Scientist: The target is a BrnT family toxin from Acetobacteraceae: MEIEFDPAKNEENARRHGVSLAFGAVVLAARVGESEDRRTDYSEVRIKAFADIEGQWFACVYTMRSEVCSIIFGHPVRPKEVRKWLEMR

The starting design is a 63-residue minibinder: NEEEERKIKKIAEKLIKEVVEEAREKGLSEEETIRKLAKVGLKMFREYGSLGAEIFLEVMQAQ

Here is the predicted structure of the unmutated complex.
């Protein structure tokens, strides 16, 4: 599986959320759960994954084309938000 | 610069090797090993920023 992301969005995500998209790939590797995100604003299927890394939770949104995983968005999340998400899937 | 990136890469390689060796020695599960590797990735990001995370991923993918 190959990982890619837009370099400009990588920097923007780090500025806005305190984590880069490159770090989002680490979240994917350690993910403990994920679900399809089919909100109406998306033109393609997006998947949201969650990971607990050193007691801190992170989420990463990505899409798949063939064998390429495109990282779109990533951010820290609070444990209560992760629990709600897991209960609703 | 290129020399600094090379030093960061060697650090990532060493840290990843240490996790893999610990996993083998202690019989860690695949899940536990992945969690320890993710900790290395977070450390690389905290210390070297996005460049550290990118180099960590490069080394992981070359395995």

Where do they meet?

Colleague: The binder's second and third helices cover a nonpolar patch that includes target Ala22, Phe23, Val26 and Ile53, bordered by the target's polar Asn10, Glu54 and Gln56. The structures come from a model, and all effects on binding are computed from them, not measured.

Scientist: What happens in the first trial, Gly41Ala?

Colleague: Gly41, in the binder's second helix, only grazes target Phe23 and Val26. The edit is predicted to stabilize the complex greatly, and it becomes the running best. Ala41 rests against Val26; its methyl probably fills a small gap and steadies the helix. Elsewhere, binder Phe45 reaches target Gly18, while binder Arg46 loses its salt bridge to target Glu54.

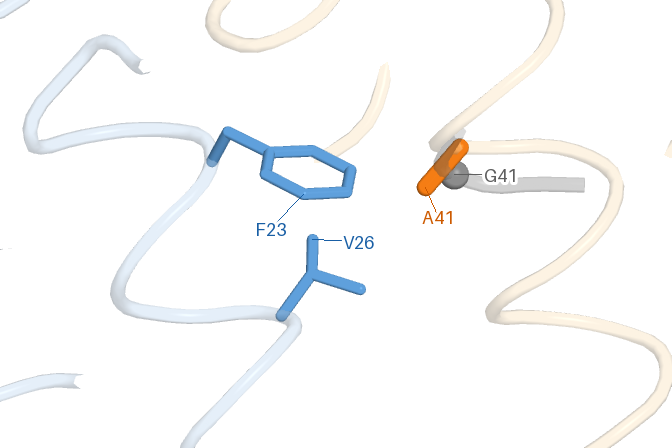
Gly41Ala beside target Phe23 and Val26, with the old residue in gray, the new in orange and the target's in blue. In every panel, a dashed line is a polar contact in that particular model; the discussion ignores those that don't recur across predictions.

Scientist: And Ala38Pro with Glu54Lys?

Colleague: Binder Ala38, in the second helix, touches target Ile53. The binder's own Glu54, in the third, hydrogen-bonds to target Asn10 near target Glu11. This variant is far less likely to bind, by the model, and is dropped. It has no reliable placement. Proline may disrupt the helix, but the trial cannot separate the edits.

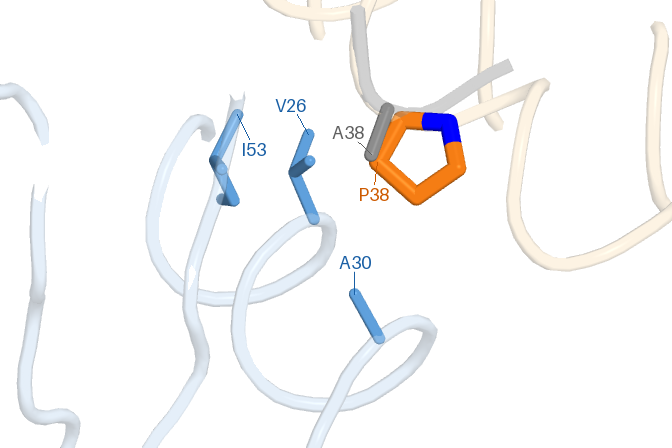
Ala38Pro with target Val26, Ala30 and Ile53.

Scientist: What about Lys7Ala and Phe45Met?

Colleague: Binder Lys7, in the first helix, has no lasting target contact, while Phe45 lies against target Gly18, Val19 and Phe23. The pair is predicted to stabilize the complex, and both are kept. Ala7 also stays off the target. Met45 retains Val19 and Phe23, binder Ile34 gains target Ala29, and binder Ala41 gains Phe23. Flexible methionine may let the helix settle closer, though either edit could be responsible.

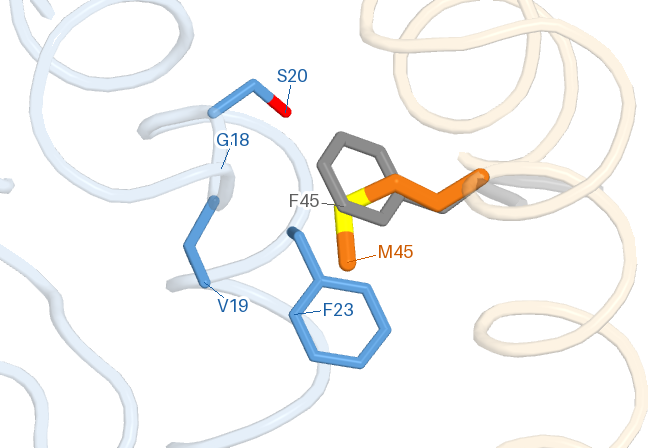
Phe45Met with target Gly18, Val19, Ser20 and Phe23.

Scientist: How do Glu47Lys and Met60Ala fare?

Colleague: Neither old residue, in the second and third helices respectively, touches the target consistently. By the model, the variant is more likely to bind, so it becomes the running best. The new residues make no steady contact either, so the contacts leave this gain unexplained.

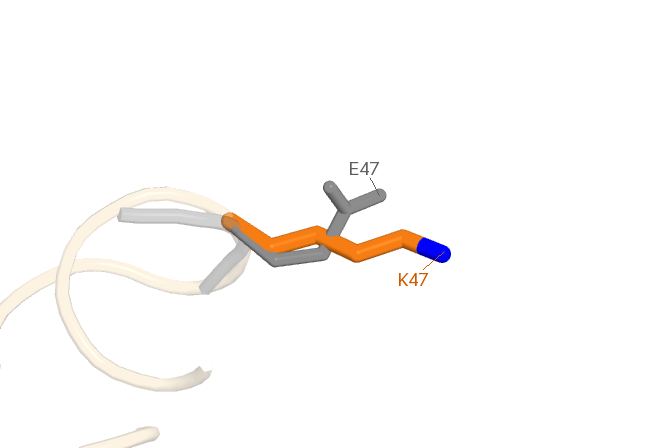
Glu47Lys, with no target residue near enough to draw.

Scientist: What does Glu54Leu do?

Colleague: Binder Glu54 hydrogen-bonds to target Asn10 and touches Ala22, with its negative charge near that of target Glu11. The edit is predicted to stabilize the complex and is carried forward. Leu54 gives up the hydrogen bond and nestles against target Phe5 and Ala22. Less repulsion and more nonpolar contact probably outweigh that loss.

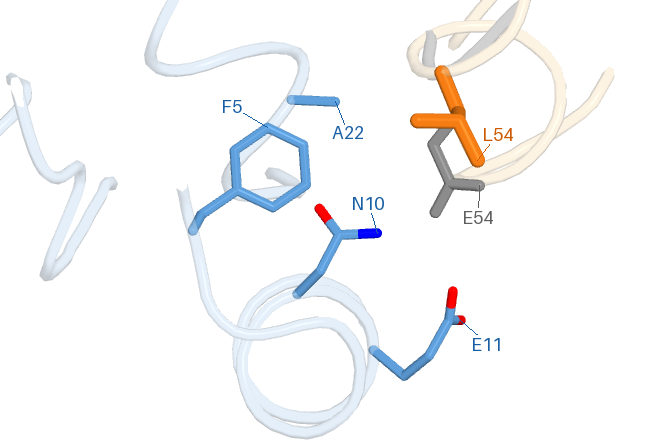
Binder Glu54Leu with target Phe5, Asn10, Glu11 and Ala22.

Scientist: And Ala38Arg?

Colleague: Binder Ala38 still sits against target Ile53. Arginine there is predicted to destabilize the complex severely, so alanine stays. The model finds no dependable arrangement, perhaps because a long, charged side chain cannot fit this close, nonpolar spot.

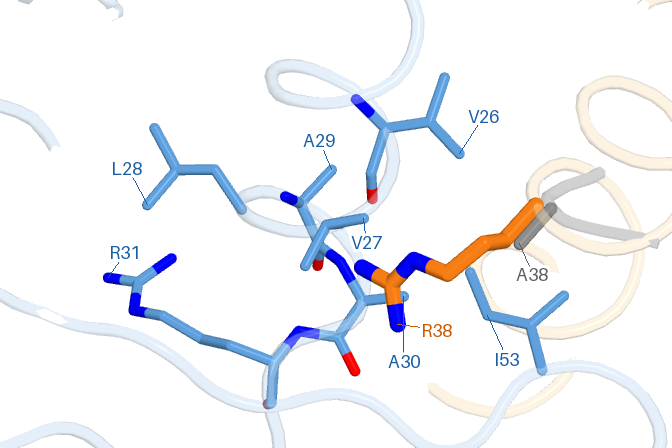
Ala38Arg laid onto the earlier design's pose, near target Val26, Ala30, Arg31 and Ile53.

Scientist: What comes of Ala41Leu?

Colleague: Binder Ala41 touches target Phe23 and Val26. With leucine, binding is far less likely, by the model, and the running best stands. Its contacts are uncertain, but the likely reading is that the gap holds a methyl and little more.

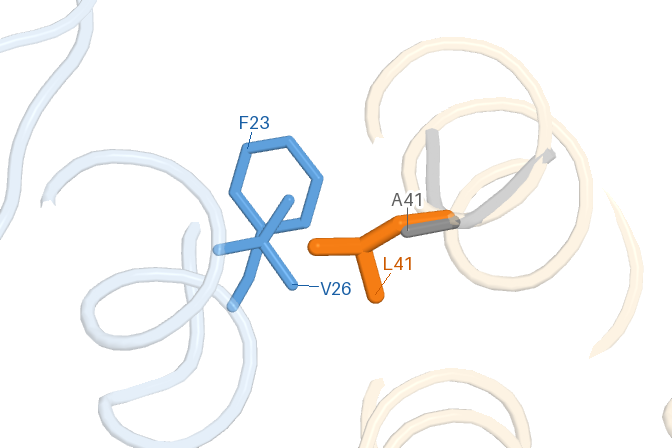
Ala41Leu laid onto the earlier design's pose, beside target Phe23 and Val26.

Scientist: How about Leu42Asn with Ser50Lys?

Colleague: Binder Leu42, in the second helix, lies among target Phe23, Ile53, Glu54 and Phe58. Binder Ser50, in the third, now hydrogen-bonds to target Glu11. Together the edits are predicted to destabilize the complex greatly, and neither is kept. No clear binding mode emerges. Burying a polar asparagine could be costly, as could replacing the small serine.

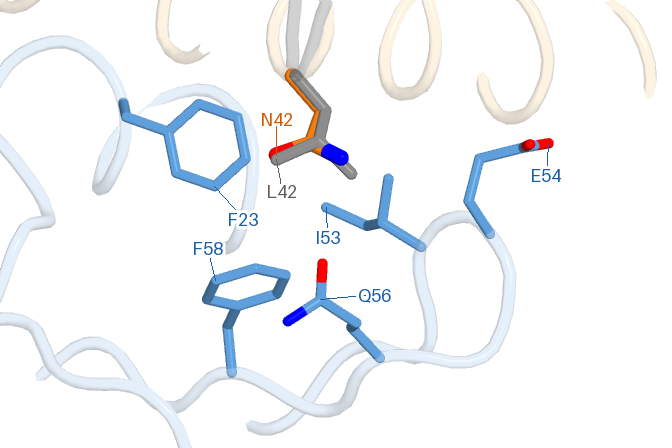
Leu42Asn laid onto the earlier design's pose, among target Phe23, Ile53, Glu54, Gln56 and Phe58.

Scientist: And Leu42Ile with Ser50Ala?

Colleague: These replace the same nonpolar contact and the same hydrogen bond. This variant is much less likely to bind, by the model, and is set aside. It cannot be placed with confidence. Alanine lacks serine's hydroxyl and isoleucine branches differently from leucine, so either might matter.

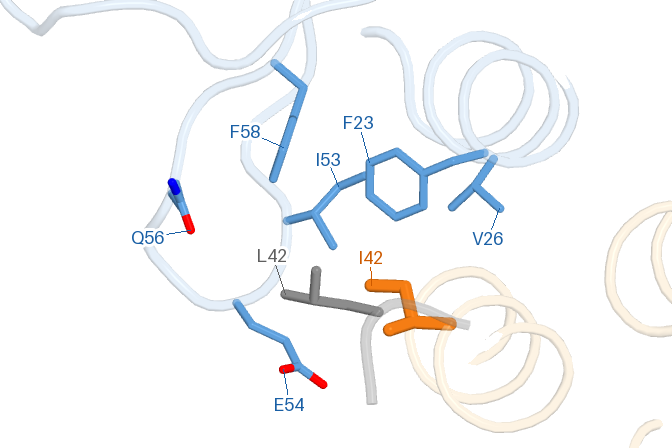
Leu42Ile with target Phe23, Val26, Ile53 and Phe58.

Scientist: What about Met45Leu and Ala53Phe?

Colleague: Binder Met45 touches target Val19 and Phe23, and binder Ala53 meets that same Phe23 from the third helix. The pair is predicted to destabilize the complex sharply and is discarded. There is no trustworthy structure to inspect. A ring replacing a methyl may crowd Phe23, though leucine's share is unknown.

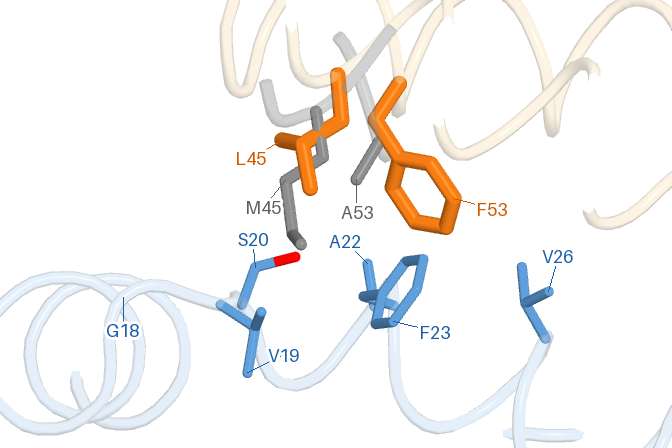
Ala53Phe and Met45Leu with target Val19, Ala22, Phe23 and Val26.

Scientist: What do Lys39Arg and Leu57Phe do?

Colleague: Binder Lys39, in the second helix, forms a salt bridge with target Glu54. Binder Leu57, in the third, covers target Phe5, Ala22 and Ala25. Binding becomes less likely, by the model, so the running best holds. Arg39 touches Glu54 without the salt bridge, while Phe57 keeps Phe5 and Ala25 but trades Ala22 for target Ile3. The ring may fit less well, or the lost bridge may contribute.

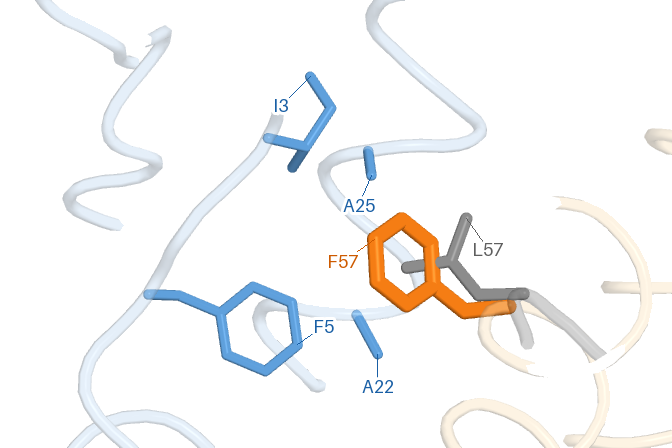
Leu57Phe with target Ile3, Phe5, Ala22 and Ala25.

Scientist: And Ala41Phe?

Colleague: This replaces the methyl against target Phe23 and Val26. It is predicted to destabilize the complex greatly and is not kept. The model cannot settle on a pose. As with leucine, the side chain is probably too large, however well its nonpolar character matches.

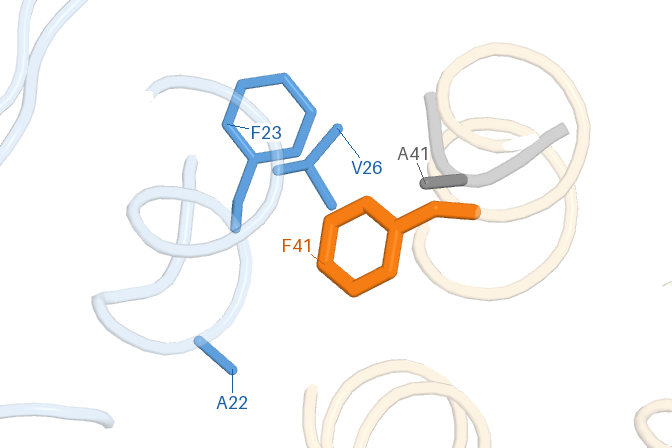
Ala41Phe with target Ala22, Phe23 and Val26.

Scientist: What does Leu42Ile do alone?

Colleague: Binder Leu42 contacts target Phe23, Ile53, Glu54 and Phe58, and this time binder Ser50 is untouched. The variant is far less likely to bind, by the model, so leucine remains. Again no reliable complex appears, and this edit alone could account for the result with Ser50Ala. Shape seems decisive: isoleucine is as large as leucine but branches next to the backbone.

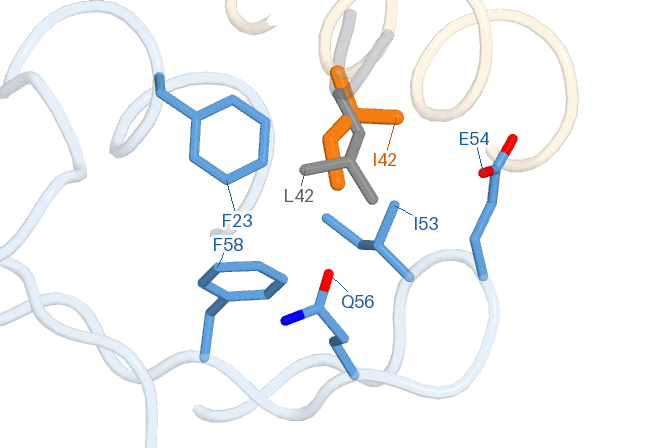
Leu42Ile with target Phe23, Ile53, Glu54, Gln56 and Phe58.

Scientist: How does Lys39Ile fare?

Colleague: Binder Lys39 leans on target Glu54 and pairs with its charge. Predicted stability is about unchanged, and the running best keeps lysine. Ile39 still touches Glu54, suggesting that the salt bridge adds little. That also makes its loss a weaker explanation for the Lys39Arg and Leu57Phe result.

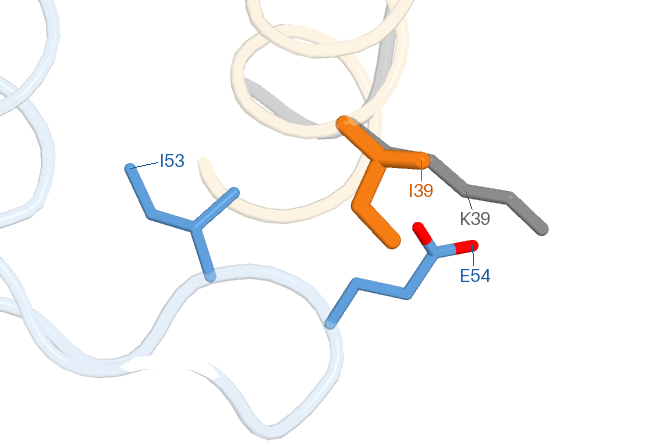
Lys39Ile with target Ile53 and Glu54.

Scientist: And Arg46Lys?

Colleague: Binder Arg46, in the second helix, hydrogen-bonds to target Gln56. The variant is about as likely to bind, by the model, and arginine stays. Lys46 makes the same bond, so either long donor seems to serve.

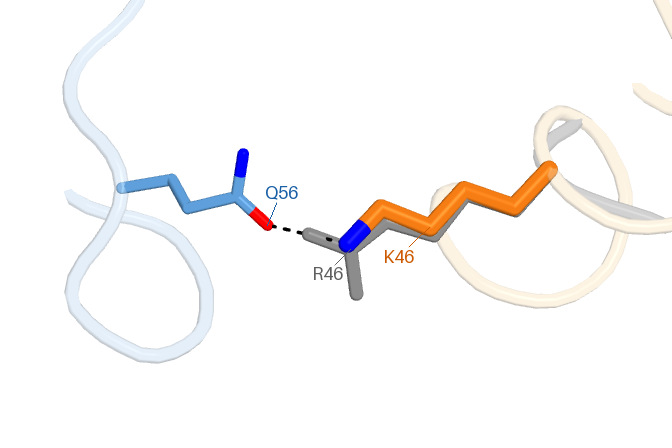
Arg46Lys with target Gln56.

Scientist: What about Lys39Arg with Ala41Gln?

Colleague: Binder Lys39 pairs with target Glu54, and binder Ala41 abuts target Phe23 and Val26. These edits are predicted to destabilize the complex heavily, and both are dropped. The binder's position becomes uncertain. Glutamine is the likelier cause, given the other large residues tried at 41, but it is not isolated here.

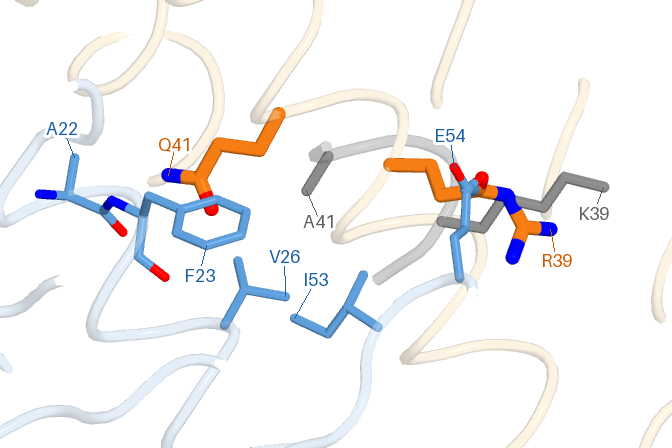
Ala41Gln and Lys39Arg with target Ala22, Phe23, Val26, Ile53 and Glu54.

Scientist: And Ile11Val with Glu58Lys?

Colleague: Binder Ile11, in the first helix, and Glu58, in the third, have no persistent target contact. Predicted stability stays much the same, and neither edit is adopted. The replacements also stay clear of the target, which may be why little changes.

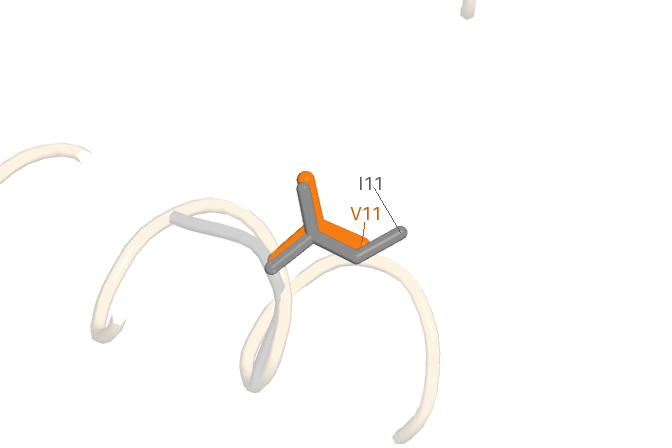
Ile11Val, with no target residue near enough to draw.

Scientist: Which design is best overall?

Colleague: The one carrying Lys7Ala, Gly41Ala, Phe45Met, Glu47Lys, Glu54Leu and Met60Ala. By the model, it is far more likely to bind than the start, and its interface is predicted with confidence: NEEEERAIKKIAEKLIKEVVEEAREKGLSEEETIRKLAKVALKMMRKYGSLGALIFLEVAQAQ

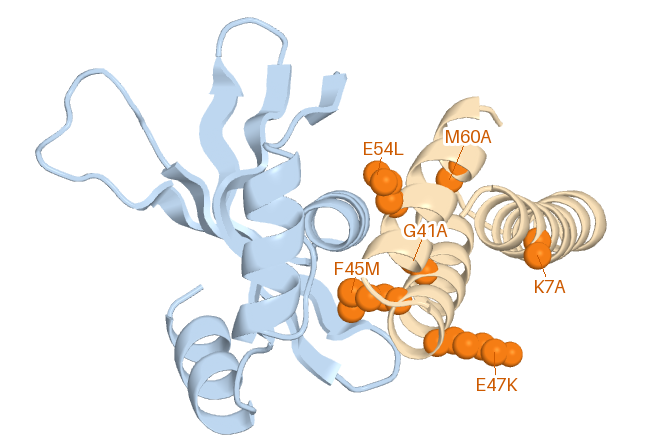
The whole final complex, with the target pale blue, the binder pale orange and side chains that differ from the start as orange spheres.

Scientist: So what does this target want from a binder?

Colleague: The predictions favor a closely fitted nonpolar face around target Phe23, Val26 and Ile53. On the binder's second helix, that means alanine at 38 and 41 and leucine at 42. On the third, leucine at 54 is favored over an acid near target Glu11. Binder Met45, Ser50, Ala53 and Leu57 belong to the best interface too, though they are varied only in paired edits, while Ile34 and Phe56 make contacts but are never varied. The polar edge looks more tolerant, accepting lysine or isoleucine at binder 39 and arginine or lysine at 46. The predictions argue against arginine at 38, large side chains at 41 and even isoleucine at 42, and, less certainly, against proline at 38, asparagine at 42 and aromatic rings at 53 and 57.